# Substitutions in a minibinder against a YbjN domain-containing protein

Target, a YbjN domain-containing protein from Branchiibius: MTDPTSLPNFAQAGPPQSPAAPPSGGGTLREKALAALAADNIPAQVDDDGDIVYSLQEQQLLVRCVDSEPGLALLRIFGQWQITEDLPTEPAKRLNAANDVNLAINFVKLGIAGDNLVVAGDHLVGPYDDVSELIKGTSGMLLQAVQAWHQAVTGAGPHVAEATPEQLQASADAFAEQARAAQEGGEFA

Starting binder, 64 residues: MSEDEEFFYRLRRMLSFYNIPSEESEEVLFNVFKKLWQEMKDTVSPDKLLEIIREFLDNLFGRR

This is the structural model for those sequences.
């Protein structure tokens, strides 16, 4: 199984935290995010900044939760990767690759901080949002974005599939037919 | 909110995580999955159906 990012990944685990009073501000969303990760059997811990650190596809990722007002909550899913010395060092090449991926990929944003690539996806969380699905879906997009950046900065170019609506219709119809057949066979019970 | 409305909202949210080329393409996918939900909802939970839809979308958009 190949590393999906091809870059060293890092997230520092904070020291063990003392028991503390329930946090104000981001605490309710943080509790939901921790519960969601636990329900998916994903070990997680809270670091010194109050961010949740977890792993997916052997990559360490973070969740930052901000409850700034009643009914307004921000969920940020993000990760950090070291840009290794075997990659182009010219800032313009790194930034142009980030710009190309930002234009090509929705929902997440890439930035260069020194020699690190930072990728983040933000959500305003509403009452019908599934926090587990937000974390898992955004995590997948983050990893895809890092891979695309790596391809772009090395001259391979970002890989963006260009399926037509007709092709998508055909693929989805085939899936739906398979799902109906599986239901009739009792495989979803 | 009805069970259907909740499922449709969750489905649109899930689709937003993928780089779907156009609004037309997103509507194509949404309508297929909406119809599938309406046919299967009496025998399959929304969580389970969304799980297999995610697996399909991950494969379709190159995440697996």
């Amino acid at each position: 199984m190949t590393d999906p990012t091809s870059l060293p990944n890092f997230a520092q685990a904070g020291p063990p935290q003392s028991p503390a009073a329930p946090p104000s501000g981001g605490g309710t969303l943080r509790e939901k995010a921790l519960a969601a990760l636990a329900a998916d059997n994903i070990p997680a811990q809270v670091d010194d900044d109050g961010d949740i650190v977890y792993s997916l596809q052997e990559q360490q990722l973070l969740v930052r939760c901000v409850d700034s007002e009643p009914g307004l909550a921000l969920l940020r899913i993000f990760g950090q990767w070291q840009i290794t010395e075997d990659l182009p060092t010219e800032p313009a090449k790194r930034l142009n690759a980030a710009n190309d991926v930002n234009l090509a990929i929705n929902f997440v944003k890439l930035g260069i901080a020194g020699d690190n690539l930072v990728v983040a996806g933000d959500h305003l969380v509403g009452p019908y949002d599934d926090v587990s699905e937000l974390i898992k879906g955004t995590s997948g997009m983050l990893l895809q974005a890092v891979q695309a950046w790596h391809q772009a900065v090395t001259g391979a170019g970002p890989h963006v599939a260009e399926a037509t609506p007709e092709q998508l219709q055909a693929s989805a119809d085939a899936f739906a037919e398979q799902a109906r057949a599986a239901q009739e066979g009792g495989e979803f019970a | 909110m009805s069970e259907d409305e909740e499922f449709f909202y969750r489905l649109r949210r899930m689709l937003s995580f993928y780089n779907i080329p156009s609004e037309e393409s997103e509507e194509v996918l949404f309508n297929v999955f909406k119809k599938l939900w309406q046919e299967m909802k009496d025998t399959v939970s929304p969580d389970k159906l969304l799980e297999i839809i995610r697996e399909f979308l991950d494969n379709l958009f190159g995440r697996r």

The site has two main parts. Binder helix 1 lies against a patch that includes target F107, H123, M141 and the acidic D129 and D130. Binder helices 2 and 3 meet a helical stretch of the target from P165 to Q183, along with the loop residue F188. All structures and effects on binding described here come from computational prediction, not from laboratory measurement.

The baseline is the best design so far, beginning with the starting binder.

## 1. P46->E

What does P46->E, in binder helix 3, do to binding?

Prediction: The substitution is predicted to be neutral. Neither proline nor glutamate makes a lasting contact with the target, so the added charge has no evident partner. The baseline keeps P46.

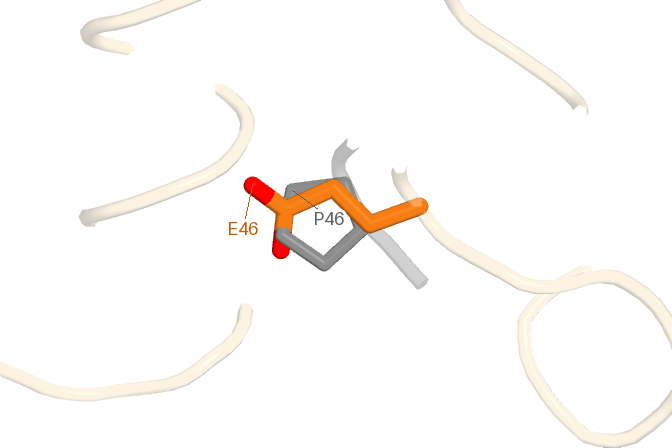
P46->E, with the old side chain gray and the new one orange; target residues, blue in these close-ups, are too distant to appear here. Throughout, dashed lines are the polar contacts of just the one model drawn; the description keeps to bonds found in a majority of the models.

## 2. K48->R and I53->T

How does a variant with both K48->R and I53->T in helix 3 fare?

Prediction: The modelled interaction stays about as strong, and neither substitution is kept. Arginine rests against target F188 just as lysine does, while the smaller, more polar threonine gives up isoleucine's contact with target F175.

Elsewhere, binder L36 and M40 lose target A179, but L36 gains target R180 and binder V28 gains target L168. These shifts may offset one another.

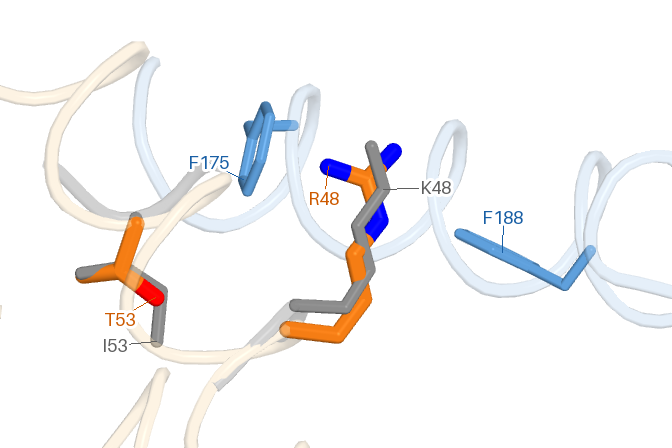
K48->R and I53->T, with target F175 and F188.

## 3. M40->R and R63->L

What follows from pairing M40->R in helix 2 with R63->L in the C-terminal tail?

Prediction: This variant is expected to be a weaker binder, so the baseline stands. In the baseline, M40 nestles against target A179, Q183 and F188, while R63 lies on target G140 and hydrogen-bonds to target Q144.

The variant cannot be placed reliably on the target, so its contacts are unknown. Bringing charge into a largely nonpolar patch could hurt, as could removing a hydrogen-bond donor, and the pair does not separate the two.

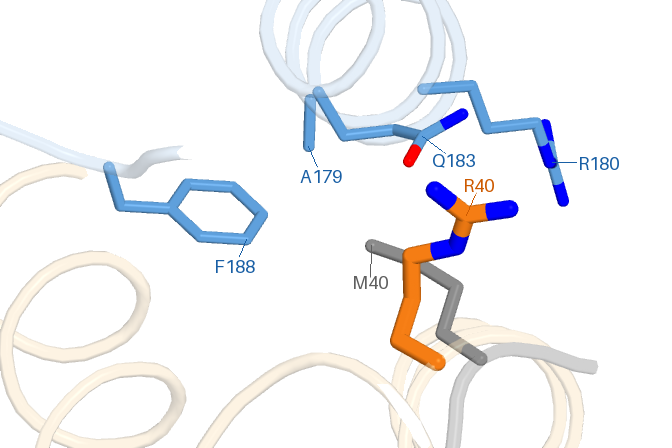
M40->R, with target A179, R180, Q183 and F188.

## 4. I52->A

What happens when I52->A shortens a side chain in helix 3?

Prediction: The substitution is expected to enhance affinity, and it enters the baseline. Alanine keeps both of isoleucine's partners, target F175 and F188, and binder L36 now reaches F175 too. A methyl group may leave more room for the binder helices to settle around these aromatic rings.

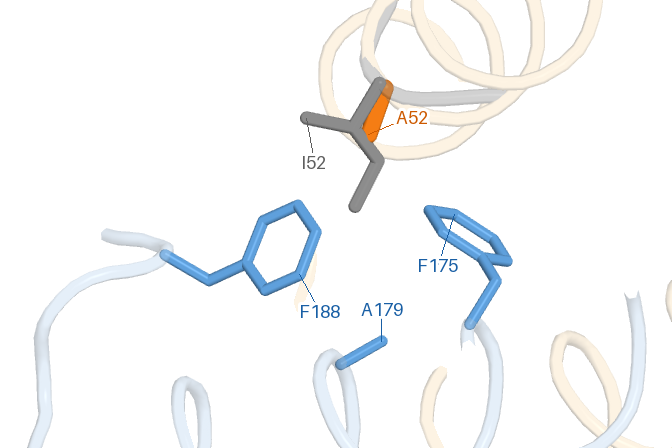
I52->A, with target F175, A179 and F188.

## 5. M1->P

Does M1->P, at the binder's N-terminus, make a difference?

Prediction: The modelled interaction gets stronger, and P1 is carried forward. Both methionine and proline lie against target Y128, and binder R13 gains a contact with target L134. Proline's rigid ring often pairs well with aromatic side chains, which may help here, though the contacts alone do not establish the cause.

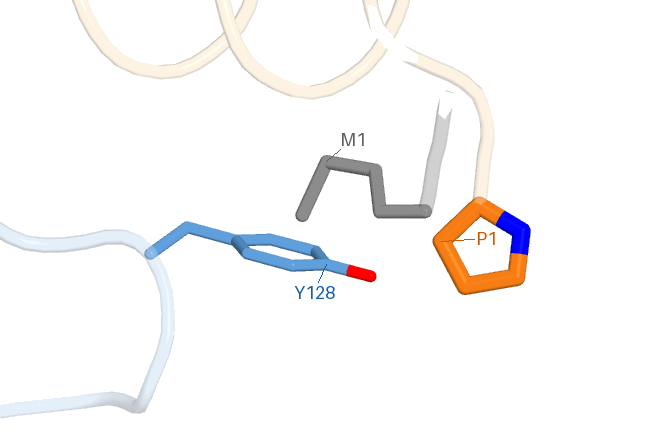
M1->P, with target Y128.

## 6. E6->D

What is the effect of E6->D, which exchanges one acid for another in helix 1?

Prediction: It is predicted to be deleterious and is not kept. Glutamate reaches target Y128, whereas aspartate, one methylene shorter, finds no regular partner. Binder P1 also loses Y128, and binder Y9 no longer packs against target Y128 and D129. Since the charge is unchanged, lost reach or aspartate's poorer fit to a helix is the likelier cause.

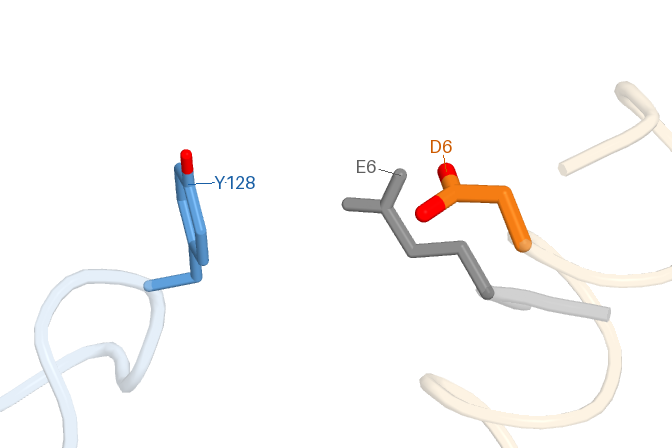
E6->D, with target Y128.

## 7. R10->A and F61->Y

How does the binder respond to R10->A in helix 1 together with F61->Y in helix 3?

Prediction: The pair is expected to reduce affinity sharply, and both are dropped. In the baseline, R10 forms salt bridges with target D130 and E133, while F61 only grazes target L168.

No dependable binding arrangement emerges for the variant. Alanine cannot form salt bridges, which makes R10->A the natural suspect, but a cost from tyrosine's added hydroxyl cannot be excluded.

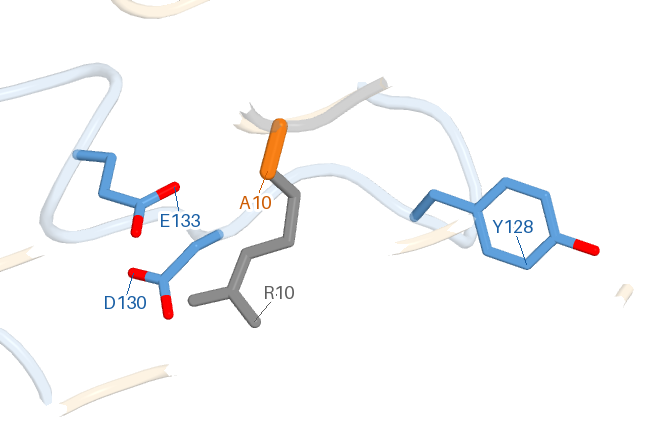
R10->A, with the variant overlaid on the baseline's pose beside target Y128, D130 and E133.

## 8. S25->F

What comes of placing an aromatic ring in helix 2 with S25->F?

Prediction: The modelled interaction gets weaker, so S25 stays. Serine brushes target P165 and L168, and phenylalanine makes fuller contact with P165. However, binder P21 loses target E162, and binder D47 comes close to the similarly charged target E133.

The bulky ring may shift the binder at a cost that outweighs a new hydrogen bond from binder R13 to the backbone of target L124.

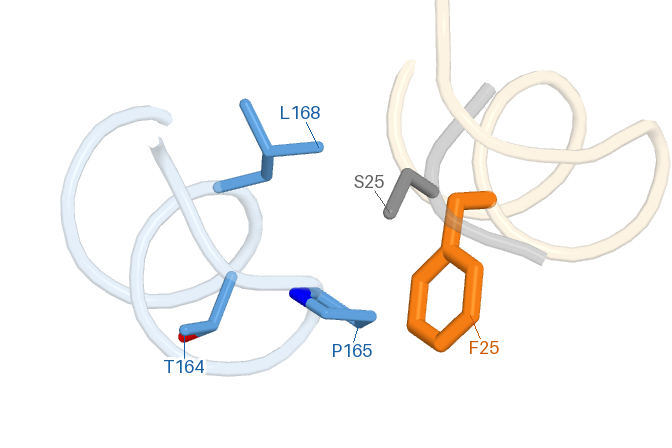
S25->F, with target T164, P165 and L168.

## 9. E39->T

How does E39->T, which removes a charge from helix 2, affect binding?

Prediction: Affinity is expected to stay about the same, and the baseline retains E39. Glutamate's salt bridge to target R180 gives way to simple packing by threonine. Binder K35 also ceases to sit near R180, so relief of repulsion between those positive charges may compensate for the lost bridge.

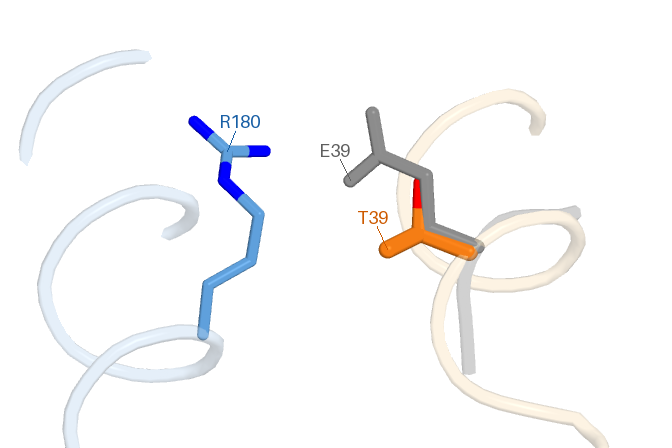
E39->T, with target R180.

## 10. R64->N

What does R64->N do at the binder's C-terminus?

Prediction: It is predicted to be beneficial and joins the baseline. Arginine has no consistent partner here, while asparagine lightly touches target Q57. Binder N19 also gains a hydrogen bond to the backbone of target N106. So faint a direct contact explains little, and the effect may be indirect.

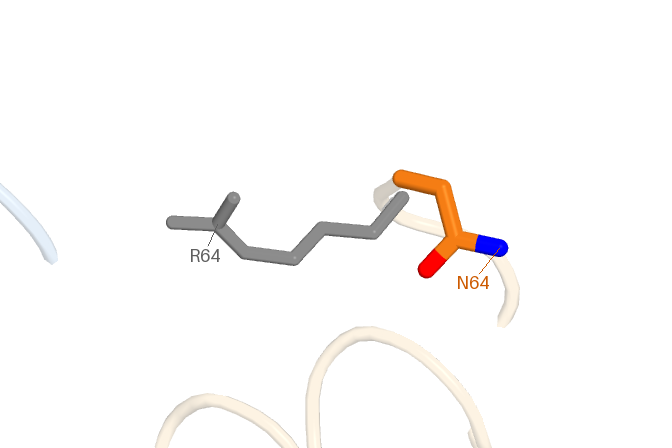
R64->N, with no target residue near enough to be drawn.

## 11. E6->I and V28->I

What results from combining E6->I in helix 1 with V28->I in helix 2?

Prediction: The variant is expected to be a stronger binder and becomes the baseline. E6 only skims target Y128 in the preceding baseline, whereas I6 packs against it, offering a nonpolar surface suited to an aromatic ring.

Binder position 28 keeps target Q169 and trades target L168 for P165, and the hydrogen bond from binder N19 to target N106 disappears. This variant alone cannot show which substitution is responsible.

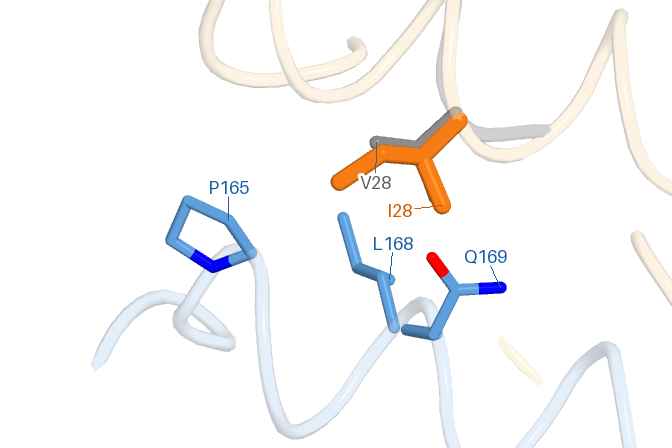
V28->I, with target P165, L168 and Q169.

## 12. R63->L

What does the tail substitution R63->L do by itself?

Prediction: The modelled interaction gets much weaker, and R63 stays. Arginine lies on target G140, hydrogen-bonds to target Q144 and makes a backbone hydrogen bond with target Q57. Leucine still touches G140 and Q144 but loses both bonds, suggesting that nonpolar contact cannot replace this polar anchoring. The same substitution may therefore contribute to the result in variant 3.

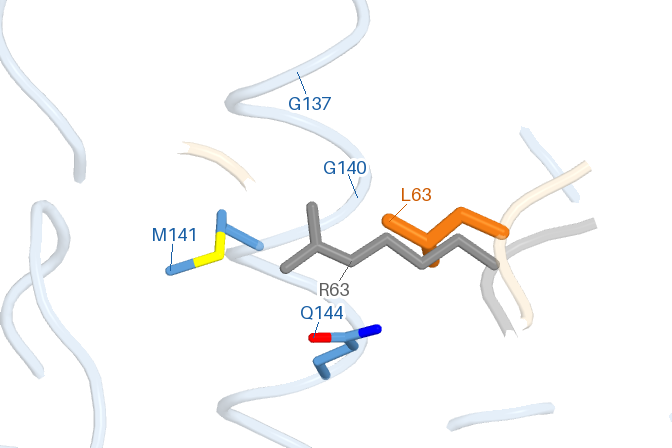
R63->L, with target G137, G140, M141 and Q144.

## 13. I6->N

How does the design fare when I6->N puts an amide in helix 1?

Prediction: The substitution is predicted to be strongly deleterious and is discarded. Isoleucine's contact with target Y128 vanishes, and asparagine finds no replacement. Binder Y9 loses its packing against target Y128 and D129, and binder M14 loses target E133.

This echoes E6->D. Short polar side chains seem unable to engage Y128, and neighbouring contacts loosen as well.

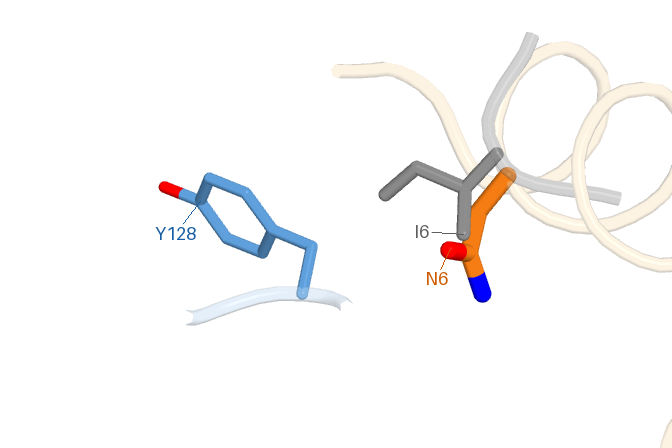
I6->N, with target Y128.

## 14. I28->V

What happens when I28->V restores the original residue in helix 2?

Prediction: The reversal is predicted to be neutral, so the baseline keeps I28. Valine holds on to target Q169 and switches from target P165 back to L168, apparently an equivalent arrangement. Because this variant still carries I6, it points to E6->I as the main source of the gain in variant 11.

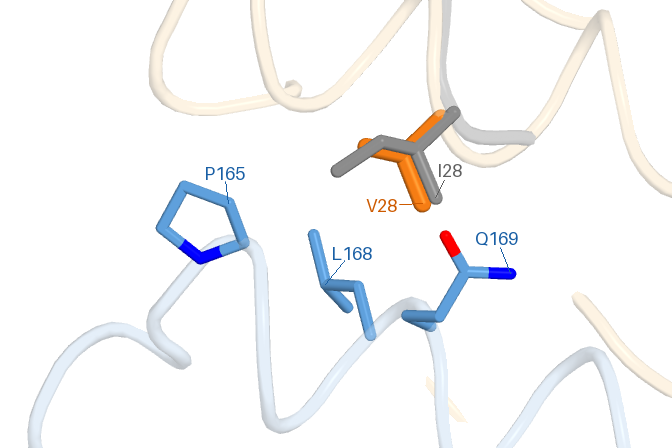
I28->V, with target P165, L168 and Q169.

## 15. R63->K

What is the effect of R63->K, which exchanges one basic residue for another in the tail?

Prediction: This variant is expected to be a far weaker binder and is not adopted. Lysine touches target Q144 but loses the contact with target G140 and the hydrogen bonds to target Q57 and Q144. Positive charge alone appears insufficient. Together with the leucine result, this suggests that the site suits arginine's reach and its flat, hydrogen-bonding guanidinium group.

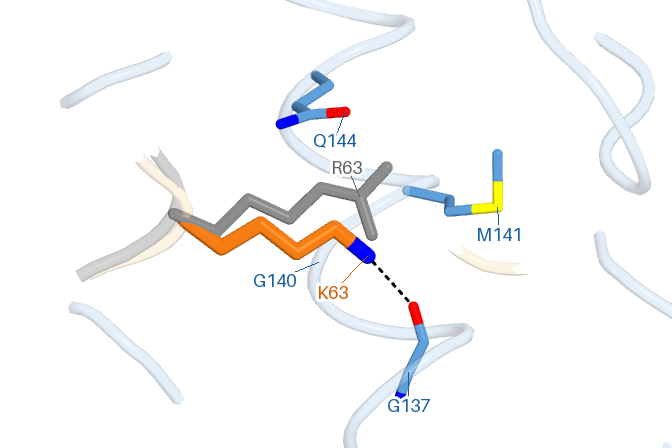
R63->K, with target G137, G140, M141 and Q144.

## The final design

The best design overall carries M1->P, E6->I, V28->I, I52->A and R64->N. It is expected to be a far stronger binder than the starting design, and its interface is predicted with confidence.

Final sequence: PSEDEIFFYRLRRMLSFYNIPSEESEEILFNVFKKLWQEMKDTVSPDKLLEAIREFLDNLFGRN

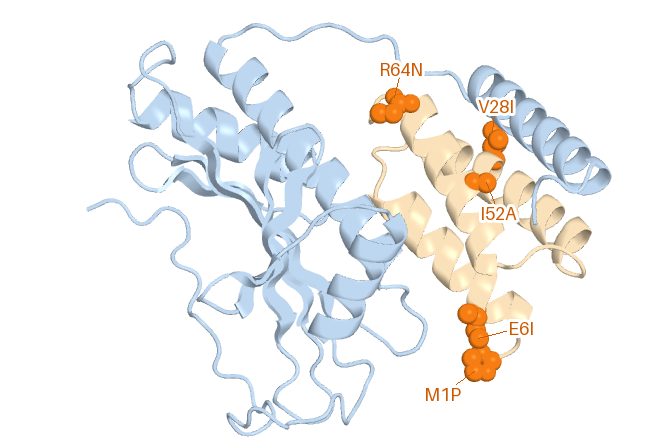
The final complex, with the target pale blue, the binder pale orange and the side chains that differ from the start as orange spheres.

## What this target wants from a binder

Around target Y128, the predictions favor nonpolar partners, namely proline at binder position 1 and isoleucine at 6. The adjacent acidic patch is matched by arginines, with binder R10 bridging to target D130 and E133 and binder R13 to target D129. In the tail, they favor arginine at 63, hydrogen-bonded to target Q144, and asparagine over arginine at 64.

Target F175 and F188 are met by a hydrophobic binder surface that includes F33, L36, M40 and F56, with small alanine preferred to isoleucine at 52. Binder positions 28, 39, 46, 48 and 53 tolerate the substitutions tried.

The predictions argue against short polar residues at 6, phenylalanine at 25, and leucine or lysine at 63. They also favor leaving R10, M40 and F61 alone, although that evidence comes only from paired substitutions.